User: The target is the arsenical resistance operon transcriptional repressor ArsD, from the Asgard group.
Target sequence: MKDIKKRKHKMNELIIFEMDLTGGTCGFPAPIPGLKPADQIRNELIRRNRIINNLKSTFNIEIERIFLKNVSFLNNEIVKNFIFNQGIDAMPVFLLDGNKIVHHGSFPDLDIISQILSKEIPKKSE
Starting minibinder: SPEEERALSIAQQLLMFGDDHLEEALRRIEELIENARGYSPEVRESLDFVRELVLLKIARIRARRQ

Structure prediction before any mutation:
Amino acid sequence: MKDIKKRKHKMNELIIFEMDLTGGTCGFPAPIPGLKPADQIRNELIRRNRIINNLKSTFNIEIERIFLKNVSFLNNEIVKNFIFNQGIDAMPVFLLDGNKIVHHGSFPDLDIISQILSKEIPKKSE
Amino acid sequence: SPEEERALSIAQQLLMFGDDHLEEALRRIEELIENARGYSPEVRESLDFVRELVLLKIARIRARRQ
């Protein structure tokens, strides 16, 4: 009885640490060498956004995205050290509840991320 | 500041350079760091982080190409 209200307000948090695929807003004078075509970037952004929206629908979870150009990106020592040791290819990094990296190195499809999260947190509707 | 925001955006773009262009990315991030001596400690730390990631990737590519 005593912990029912705490469980009702207890919400898991997922933070996704990413690079901005659009290349940012700076006045960089030349195209970024090796950047993917604009249509591929747009489709990937749409895919990621759909996945995030579906995860919020499926789990009682808060989702935040932090991009490298944001100074707060380095505030989490676990993720900072992880990326430093693994390199650029470690991104995106999926950090659960501020202390557990549950996935890195790709933005996987919904079913894969859902399987990963199901091991850690209960779904909203059964 | 606008100048600091621009520097962080450029730094992220330099990380997106293709493997054959990472030495250019290194030169460019070192130039950004040189010009950042008056920026906040958080911005300078972020620029240094990018530099280290570029260096790590260059080292890995050089090891594979030996």
The effects discussed here are predictions, read from computed structures and judged at the binding interface, not measurements. The first candidate has isoleucine in place of Leu53, in the binder's third helix. How does it fare?

Reply: It is predicted to bind more weakly, so the starting design remains the incumbent. Leu53 packs against the target's Ile83 and Gly87. Isoleucine keeps Ile83 but trades Gly87 for the target's Ile88. The two side chains are equally greasy, so the difference is probably one of shape: isoleucine branches closer to the backbone.

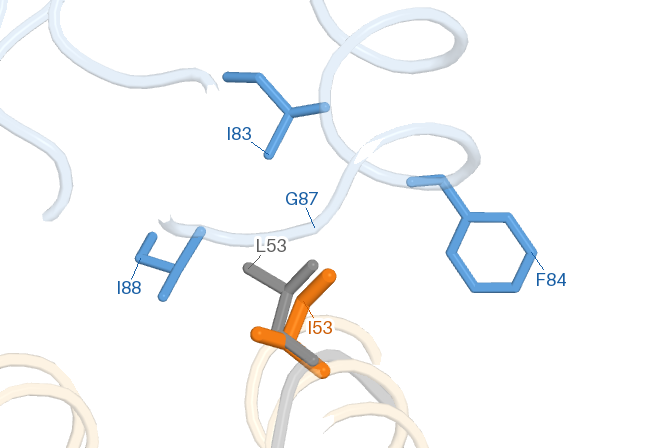
Close-up of isoleucine in place of Leu53, old side chain gray and new one orange, with the target's Ile83, Phe84, Gly87 and Ile88 in blue. Throughout, dashed lines are the polar contacts of just the one model drawn; some don't hold up in repeat predictions, and the text doesn't count them.

User: The next candidate combines three mutations: serine in place of Gln13 in helix 1, isoleucine in place of His21 in the loop after it, and tryptophan in place of Leu56 in helix 3. What happens?

Reply: This one is also predicted to bind more weakly, and the incumbent stays. Gln13's side chain hydrogen-bonds to the backbone of the target's Gly23 and packs on Gly23, Phe28 and Ile32. Serine bonds to Gly24's backbone instead and loses Phe28 and Ile32, perhaps because it is too short to reach them. Ile21 still packs on the target's Pro33, as His21 did, and Trp56 makes only slight contact, as Leu56 did. The three changes came together, so none can be blamed alone.

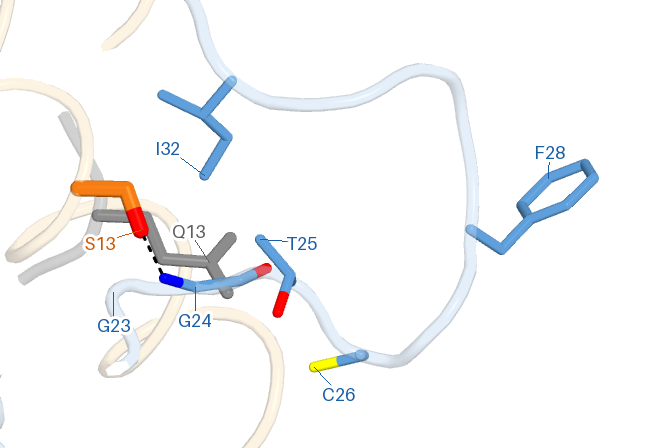
Close-up of serine in place of Gln13, with the target's Gly23, Gly24, Thr25, Cys26, Phe28 and Ile32.

User: Now valine in place of Phe17, in the loop after helix 1.

Reply: The computed binding is about as tight as before, so the incumbent is kept. Phe17 packs on the target's Phe28, Ile32 and Pro33, while the smaller valine only grazes Ile32 and Pro33. Binder residues Leu14 and Arg28 also let go of Phe28. Losing that much contact at so little cost suggests that the aromatic ring contributes less than its contacts imply.

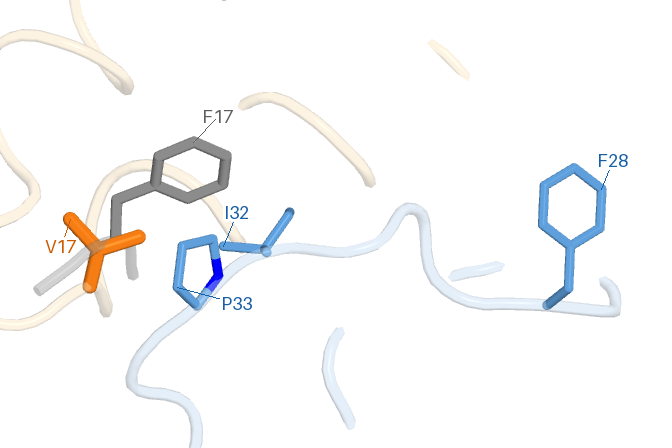
Close-up of valine in place of Phe17, with the target's Phe28, Ile32 and Pro33.

User: And alanine in place of Leu15, in helix 1?

Reply: This candidate is predicted to bind much more tightly and becomes the incumbent. Leu15 packs on the target's Leu68 and Ile88; alanine barely touches Met19 and Ile88. Meanwhile the neighbouring Gln12 gains side-chain hydrogen bonds to the backbones of the target's Leu68 and Lys69, and packs on Lys69. The smaller side chain may let the helix sit closer, so that Gln12 can reach that strand edge.

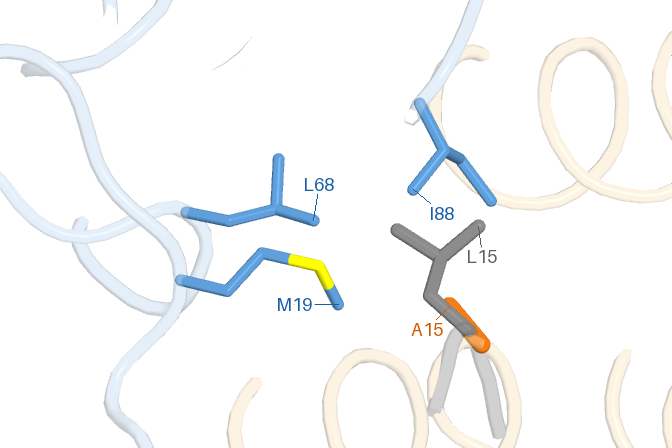
Close-up of alanine in place of Leu15, with the target's Met19, Leu68 and Ile88.

User: Starting from that design, take isoleucine in place of Leu14 in helix 1, with valine in place of Glu42 and arginine in place of Glu45, both in helix 3.

Reply: Binding is predicted to be much weaker, and the incumbent stands. Leu14 packs on the target's Phe28, and Ile14 has no lasting contact. Val42 still packs on Val71, as Glu42 did. Glu45 packs on the target's Leu74 and forms a salt bridge with Lys80; arginine only brushes Leu74. Arginine has the same charge as Lys80, which probably hurts, though the group can't be untangled.

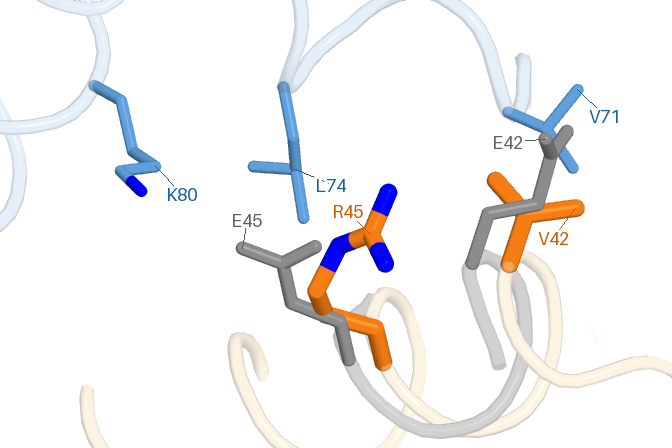
Close-up of arginine in place of Glu45 and valine in place of Glu42, with the target's Val71, Leu74 and Lys80.

User: What does glutamate in place of Leu14 do by itself?

Reply: It is expected to bind much more weakly, leaving the incumbent in place. The model no longer settles on a reliable placement for the binder, so the new contacts can't be read. Leu14 had packed on the target's Phe28, and a charged side chain is a poor partner for that greasy ring, which is a likely reason.

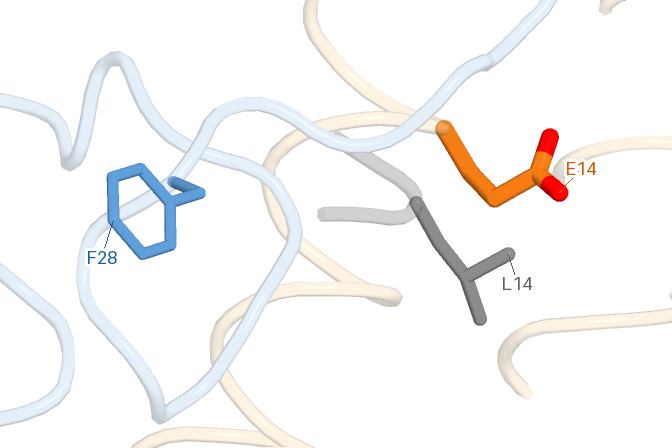
Close-up of glutamate in place of Leu14, with the target's Phe28.

User: Next come lysine in place of Gln12, asparagine in place of Gly18 and leucine in place of Val50.

Reply: The prediction is much weaker binding; the incumbent holds. Once more the binder's placement is uncertain. At stake were Gln12's side-chain hydrogen bonds to the backbones of the target's Asp20, Leu68 and Lys69, Gly18's backbone-to-backbone bond with Pro33 in the loop, and Val50's packing on Leu68 from helix 3. Lysine at 12 would put a positive charge near the target's Lys69, a plausible problem, but the three mutations can't be separated.

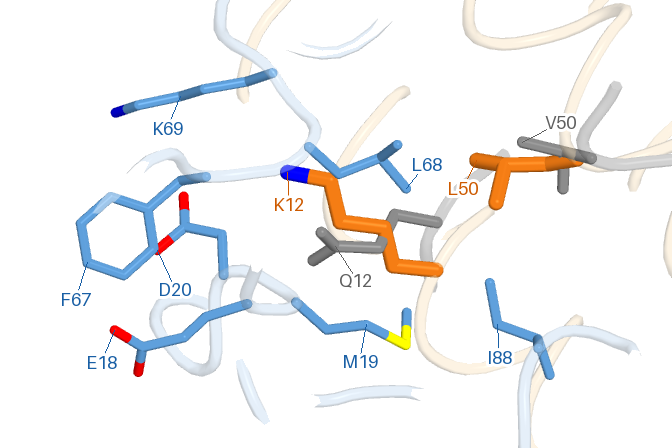
Close-up of lysine in place of Gln12 and leucine in place of Val50, with the target's Glu18, Met19, Asp20, Phe67, Leu68, Lys69 and Ile88.

User: Three more in helix 3: valine in place of Glu45, tyrosine in place of Leu53 and valine in place of Leu56.

Reply: This candidate is predicted to bind much more weakly, so nothing is carried forward. The model can't place it with confidence. In the incumbent, Glu45 pairs with the target's Lys80, Leu53 packs on Ile83, Gly87 and Ile88, and Leu56 touches its surroundings only lightly. Valine has no charge to offer Lys80, which may be part of the loss.

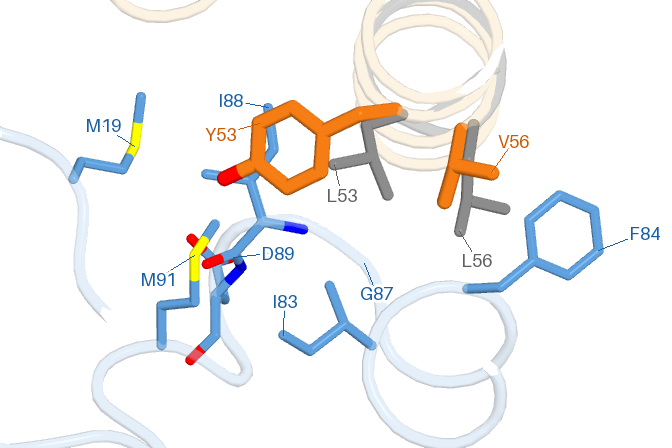
Close-up of tyrosine in place of Leu53 and valine in place of Leu56, laid onto the earlier design's pose, with the target's Met19, Ile83, Phe84, Gly87, Ile88, Asp89 and Met91.

User: Now leucine in place of Ala15, leucine in place of Phe17 and lysine in place of Arg28, which is in helix 2.

Reply: Much weaker binding is predicted, and the incumbent remains. Leu15 packs on the target's Ile88, but Gln12 loses its hydrogen bonds to the backbones of Leu68 and Lys69. Leu17 keeps Phe28 and Ile32 but drops Pro33, while Lys28 gains a bond to Gly27's backbone. The bulk at 15 probably costs Gln12 its reach, the reverse of what alanine brought, although the other two changes may contribute.

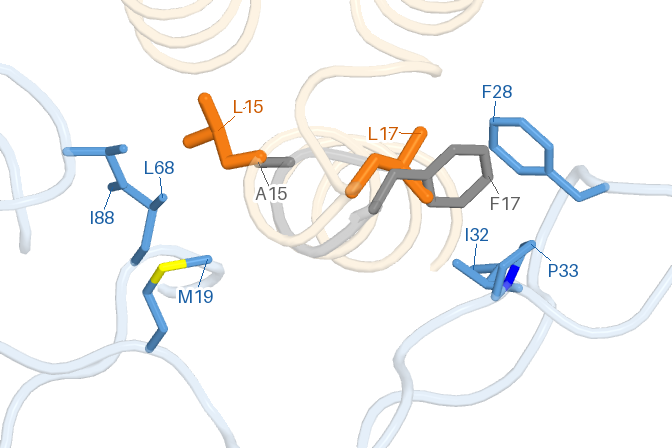
Close-up of leucine in place of Phe17 and leucine in place of Ala15, with the target's Met19, Phe28, Ile32, Pro33, Leu68 and Ile88.

User: Then isoleucine in place of His21, glutamate in place of Val50 and isoleucine in place of Leu53.

Reply: It is modelled as binding much more weakly, and the incumbent is unchanged. No dependable placement emerges. His21 had packed on the target's Pro33, Val50 on Leu68, and Leu53 on Ile83, Gly87 and Ile88. A charge at 50 facing greasy Leu68 is a likely fault, but not one this group can isolate.

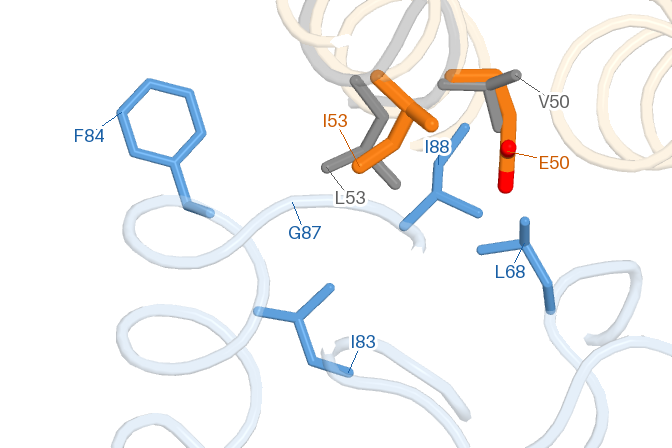
Close-up of isoleucine in place of Leu53 and glutamate in place of Val50, laid onto the earlier design's pose, with the target's Leu68, Ile83, Phe84, Gly87 and Ile88.

User: How about proline in place of Arg60, near the end of helix 3?

Reply: The candidate is predicted to bind more weakly, so Arg60 stays. Its side chain hydrogen-bonds to the backbones of the target's Asn85 and Gln86. Proline makes no steady contact there, presumably because it has no polar side chain to replace those bonds.

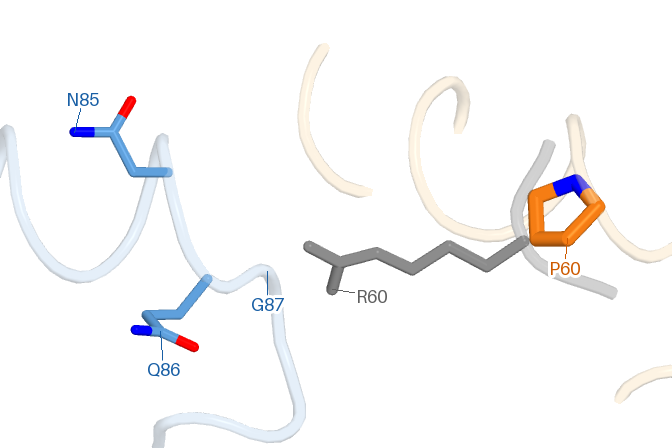
Close-up of proline in place of Arg60, with the target's Asn85, Gln86 and Gly87.

User: And glycine in place of Ala15?

Reply: Predicted binding becomes much weaker, and the incumbent keeps its alanine. Both residues barely touch the target's Met19 and Ile88, so direct contacts don't explain the drop. Glycine makes helices more flexible, which may be what hurts.

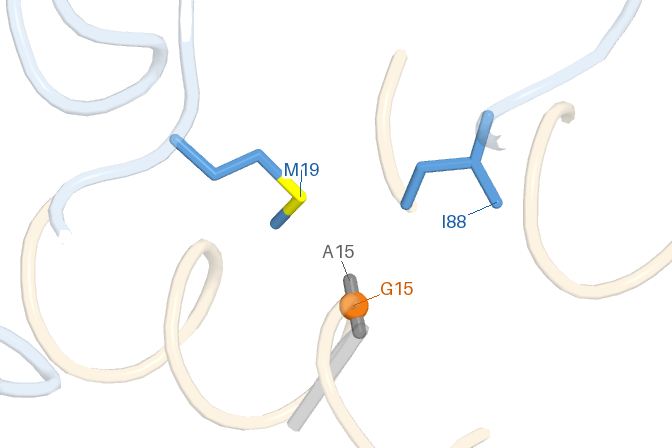
Close-up of glycine in place of Ala15, with the target's Met19 and Ile88.

User: Next, glutamate in place of Gln12.

Reply: This is predicted to bind more tightly and becomes the new incumbent. Glutamate keeps all of glutamine's packing and its side-chain bonds to the backbones of the target's Asp20, Leu68 and Lys69. It does sit close to Asp20, which has the same negative charge. Attraction to the positive Lys69 may outweigh that.

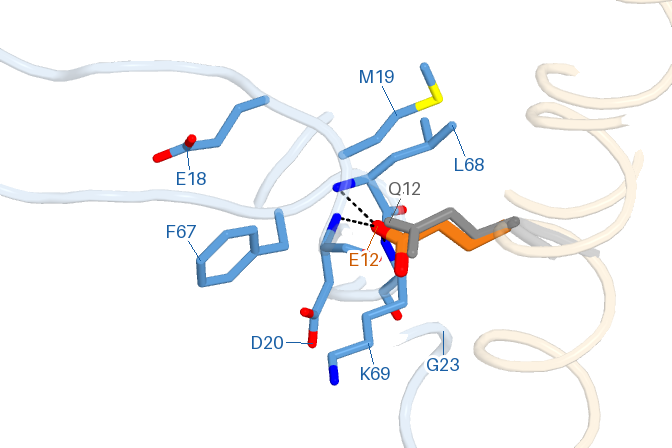
Close-up of glutamate in place of Gln12, with the target's Glu18, Met19, Asp20, Gly23, Phe67, Leu68 and Lys69.

User: On that background, try arginine in place of Leu8 at the start of helix 1, valine in place of Ala15 and proline in place of Gly18.

Reply: Weaker binding is predicted, and the incumbent stays. Arg8 actually gains contact: it bonds to the backbone of the target's Lys69 and packs on Lys69 and Val71, where Leu8 packed on Lys69 alone. Val15 packs on Ile88. Pro18 packs on Pro33 but loses glycine's backbone bond to it, and Val50 comes away from Leu68. Extra bulk at 15 may again disturb the fit, though the blame can't be assigned.

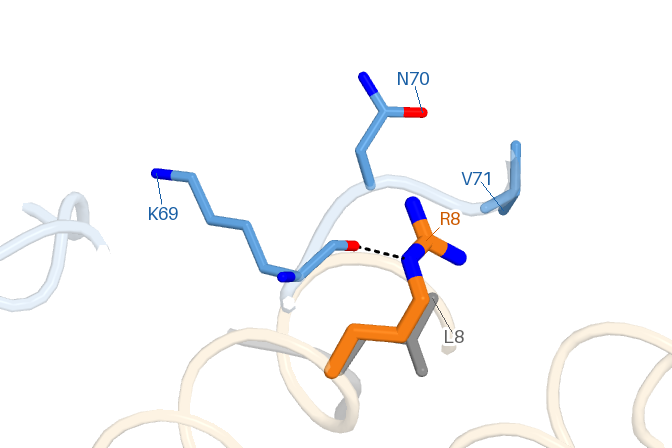
Close-up of arginine in place of Leu8, with the target's Lys69, Asn70 and Val71.

User: What of arginine in place of Glu42, methionine in place of Phe49 and leucine in place of Val50, all in helix 3?

Reply: Binding is predicted to be much weaker, so the incumbent is retained. Arg42 adds hydrogen bonds to Val71's backbone and to Asn75 on the target. Leu50 still packs on Leu68. Met49 keeps most of Phe49's contacts but loses Ile83, and in helix 1 Gln13 loses its bond to Gly23's backbone. Methionine lacks phenylalanine's aromatic ring, which may matter in this greasy pocket, but the contacts don't fully account for so large a drop.

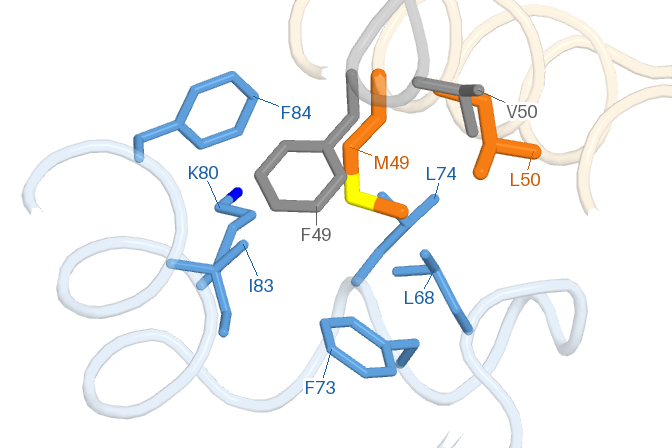
Close-up of methionine in place of Phe49 and leucine in place of Val50, with the target's Leu68, Phe73, Leu74, Lys80, Ile83 and Phe84.

User: Now isoleucine in place of Val43, alanine in place of Val50 and phenylalanine in place of Arg60.

Reply: The candidate is predicted to bind much more weakly, and the incumbent is kept. Its placement on the target is unreliable. Val43 barely touched Val71, so more was at risk at Val50, which packs on Leu68, and at Arg60, which bonds to the backbones of Asn85 and Gln86. Phenylalanine's side chain can't form such hydrogen bonds, a probable but unisolated cause.

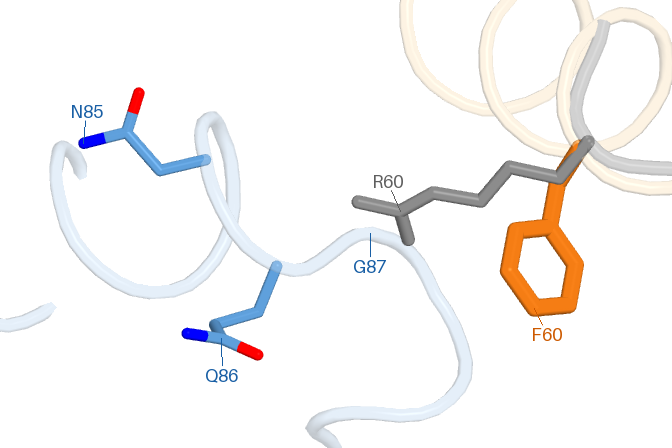
Close-up of phenylalanine in place of Arg60, laid onto the earlier design's pose, with the target's Asn85, Gln86 and Gly87.

User: And isoleucine in place of Val54, lysine in place of Leu56 and glutamine in place of Arg60?

Reply: Tighter binding is predicted, and this candidate takes over as the incumbent. Lys56 packs on the target's Asn85 and Gly87, where Leu56 made only glancing contact. Gln60 keeps the side-chain bond to Gln86's backbone but gives up the one to Asn85. Ile54 grazes Ile88 just as valine did. Lysine may suit this polar edge better than leucine, but the three mutations share the credit.

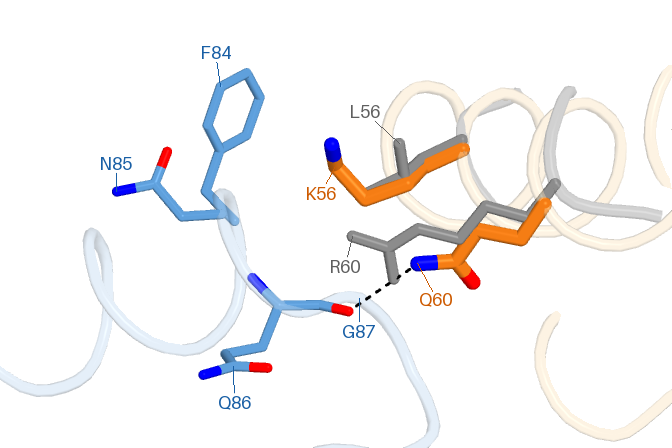
Close-up of lysine in place of Leu56 and glutamine in place of Arg60, with the target's Phe84, Asn85, Gln86 and Gly87.

User: Which design is best overall?

Reply: The last incumbent, which is predicted to bind far more tightly than the starting design. It carries Glu12, Ala15, Ile54, Lys56 and Gln60.
Final design: SPEEERALSIAEQLAMFGDDHLEEALRRIEELIENARGYSPEVRESLDFVRELILKKIAQIRARRQ

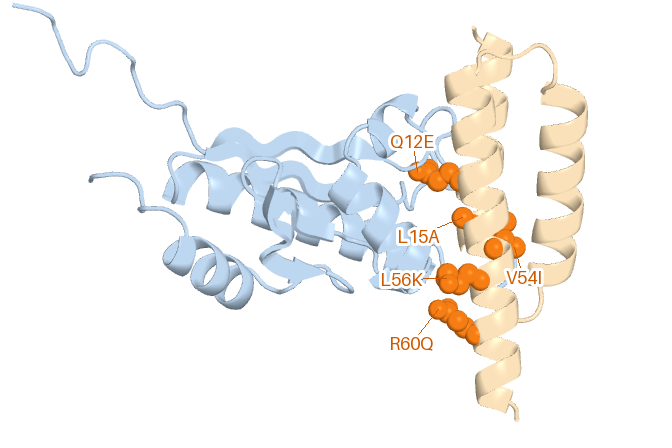
The whole final complex, target pale blue and binder pale orange, with the side chains that differ from the start as orange spheres.

User: So what does this target want from a binder?

Reply: The predictions favor a first helix that lies close. Position 15 wants alanine: glycine alone is much worse, and leucine and valine appear only in weaker candidates. Position 12 wants a side chain that can hydrogen-bond to the backbones of Asp20, Leu68 and Lys69, with glutamate ahead of glutamine. Position 14 should stay greasy, since glutamate there is costly, while 17 tolerates valine.

In helix 3, leucine at 53 beats isoleucine. Keeping Phe49 and Val50 against the target's greasy patch, and Glu45 opposite Lys80, looks wise, though their replacements were only tried in groups. The edge around Asn85 and Gln86 favors polar side chains at 60, where proline does worse, and probably lysine at 56.

What to avoid is bulk at 15, charge against Phe28, and probably positive charge facing Lys80. Added contacts are no guarantee either: Arg8 and Arg42 both gained hydrogen bonds in candidates predicted to bind more weakly.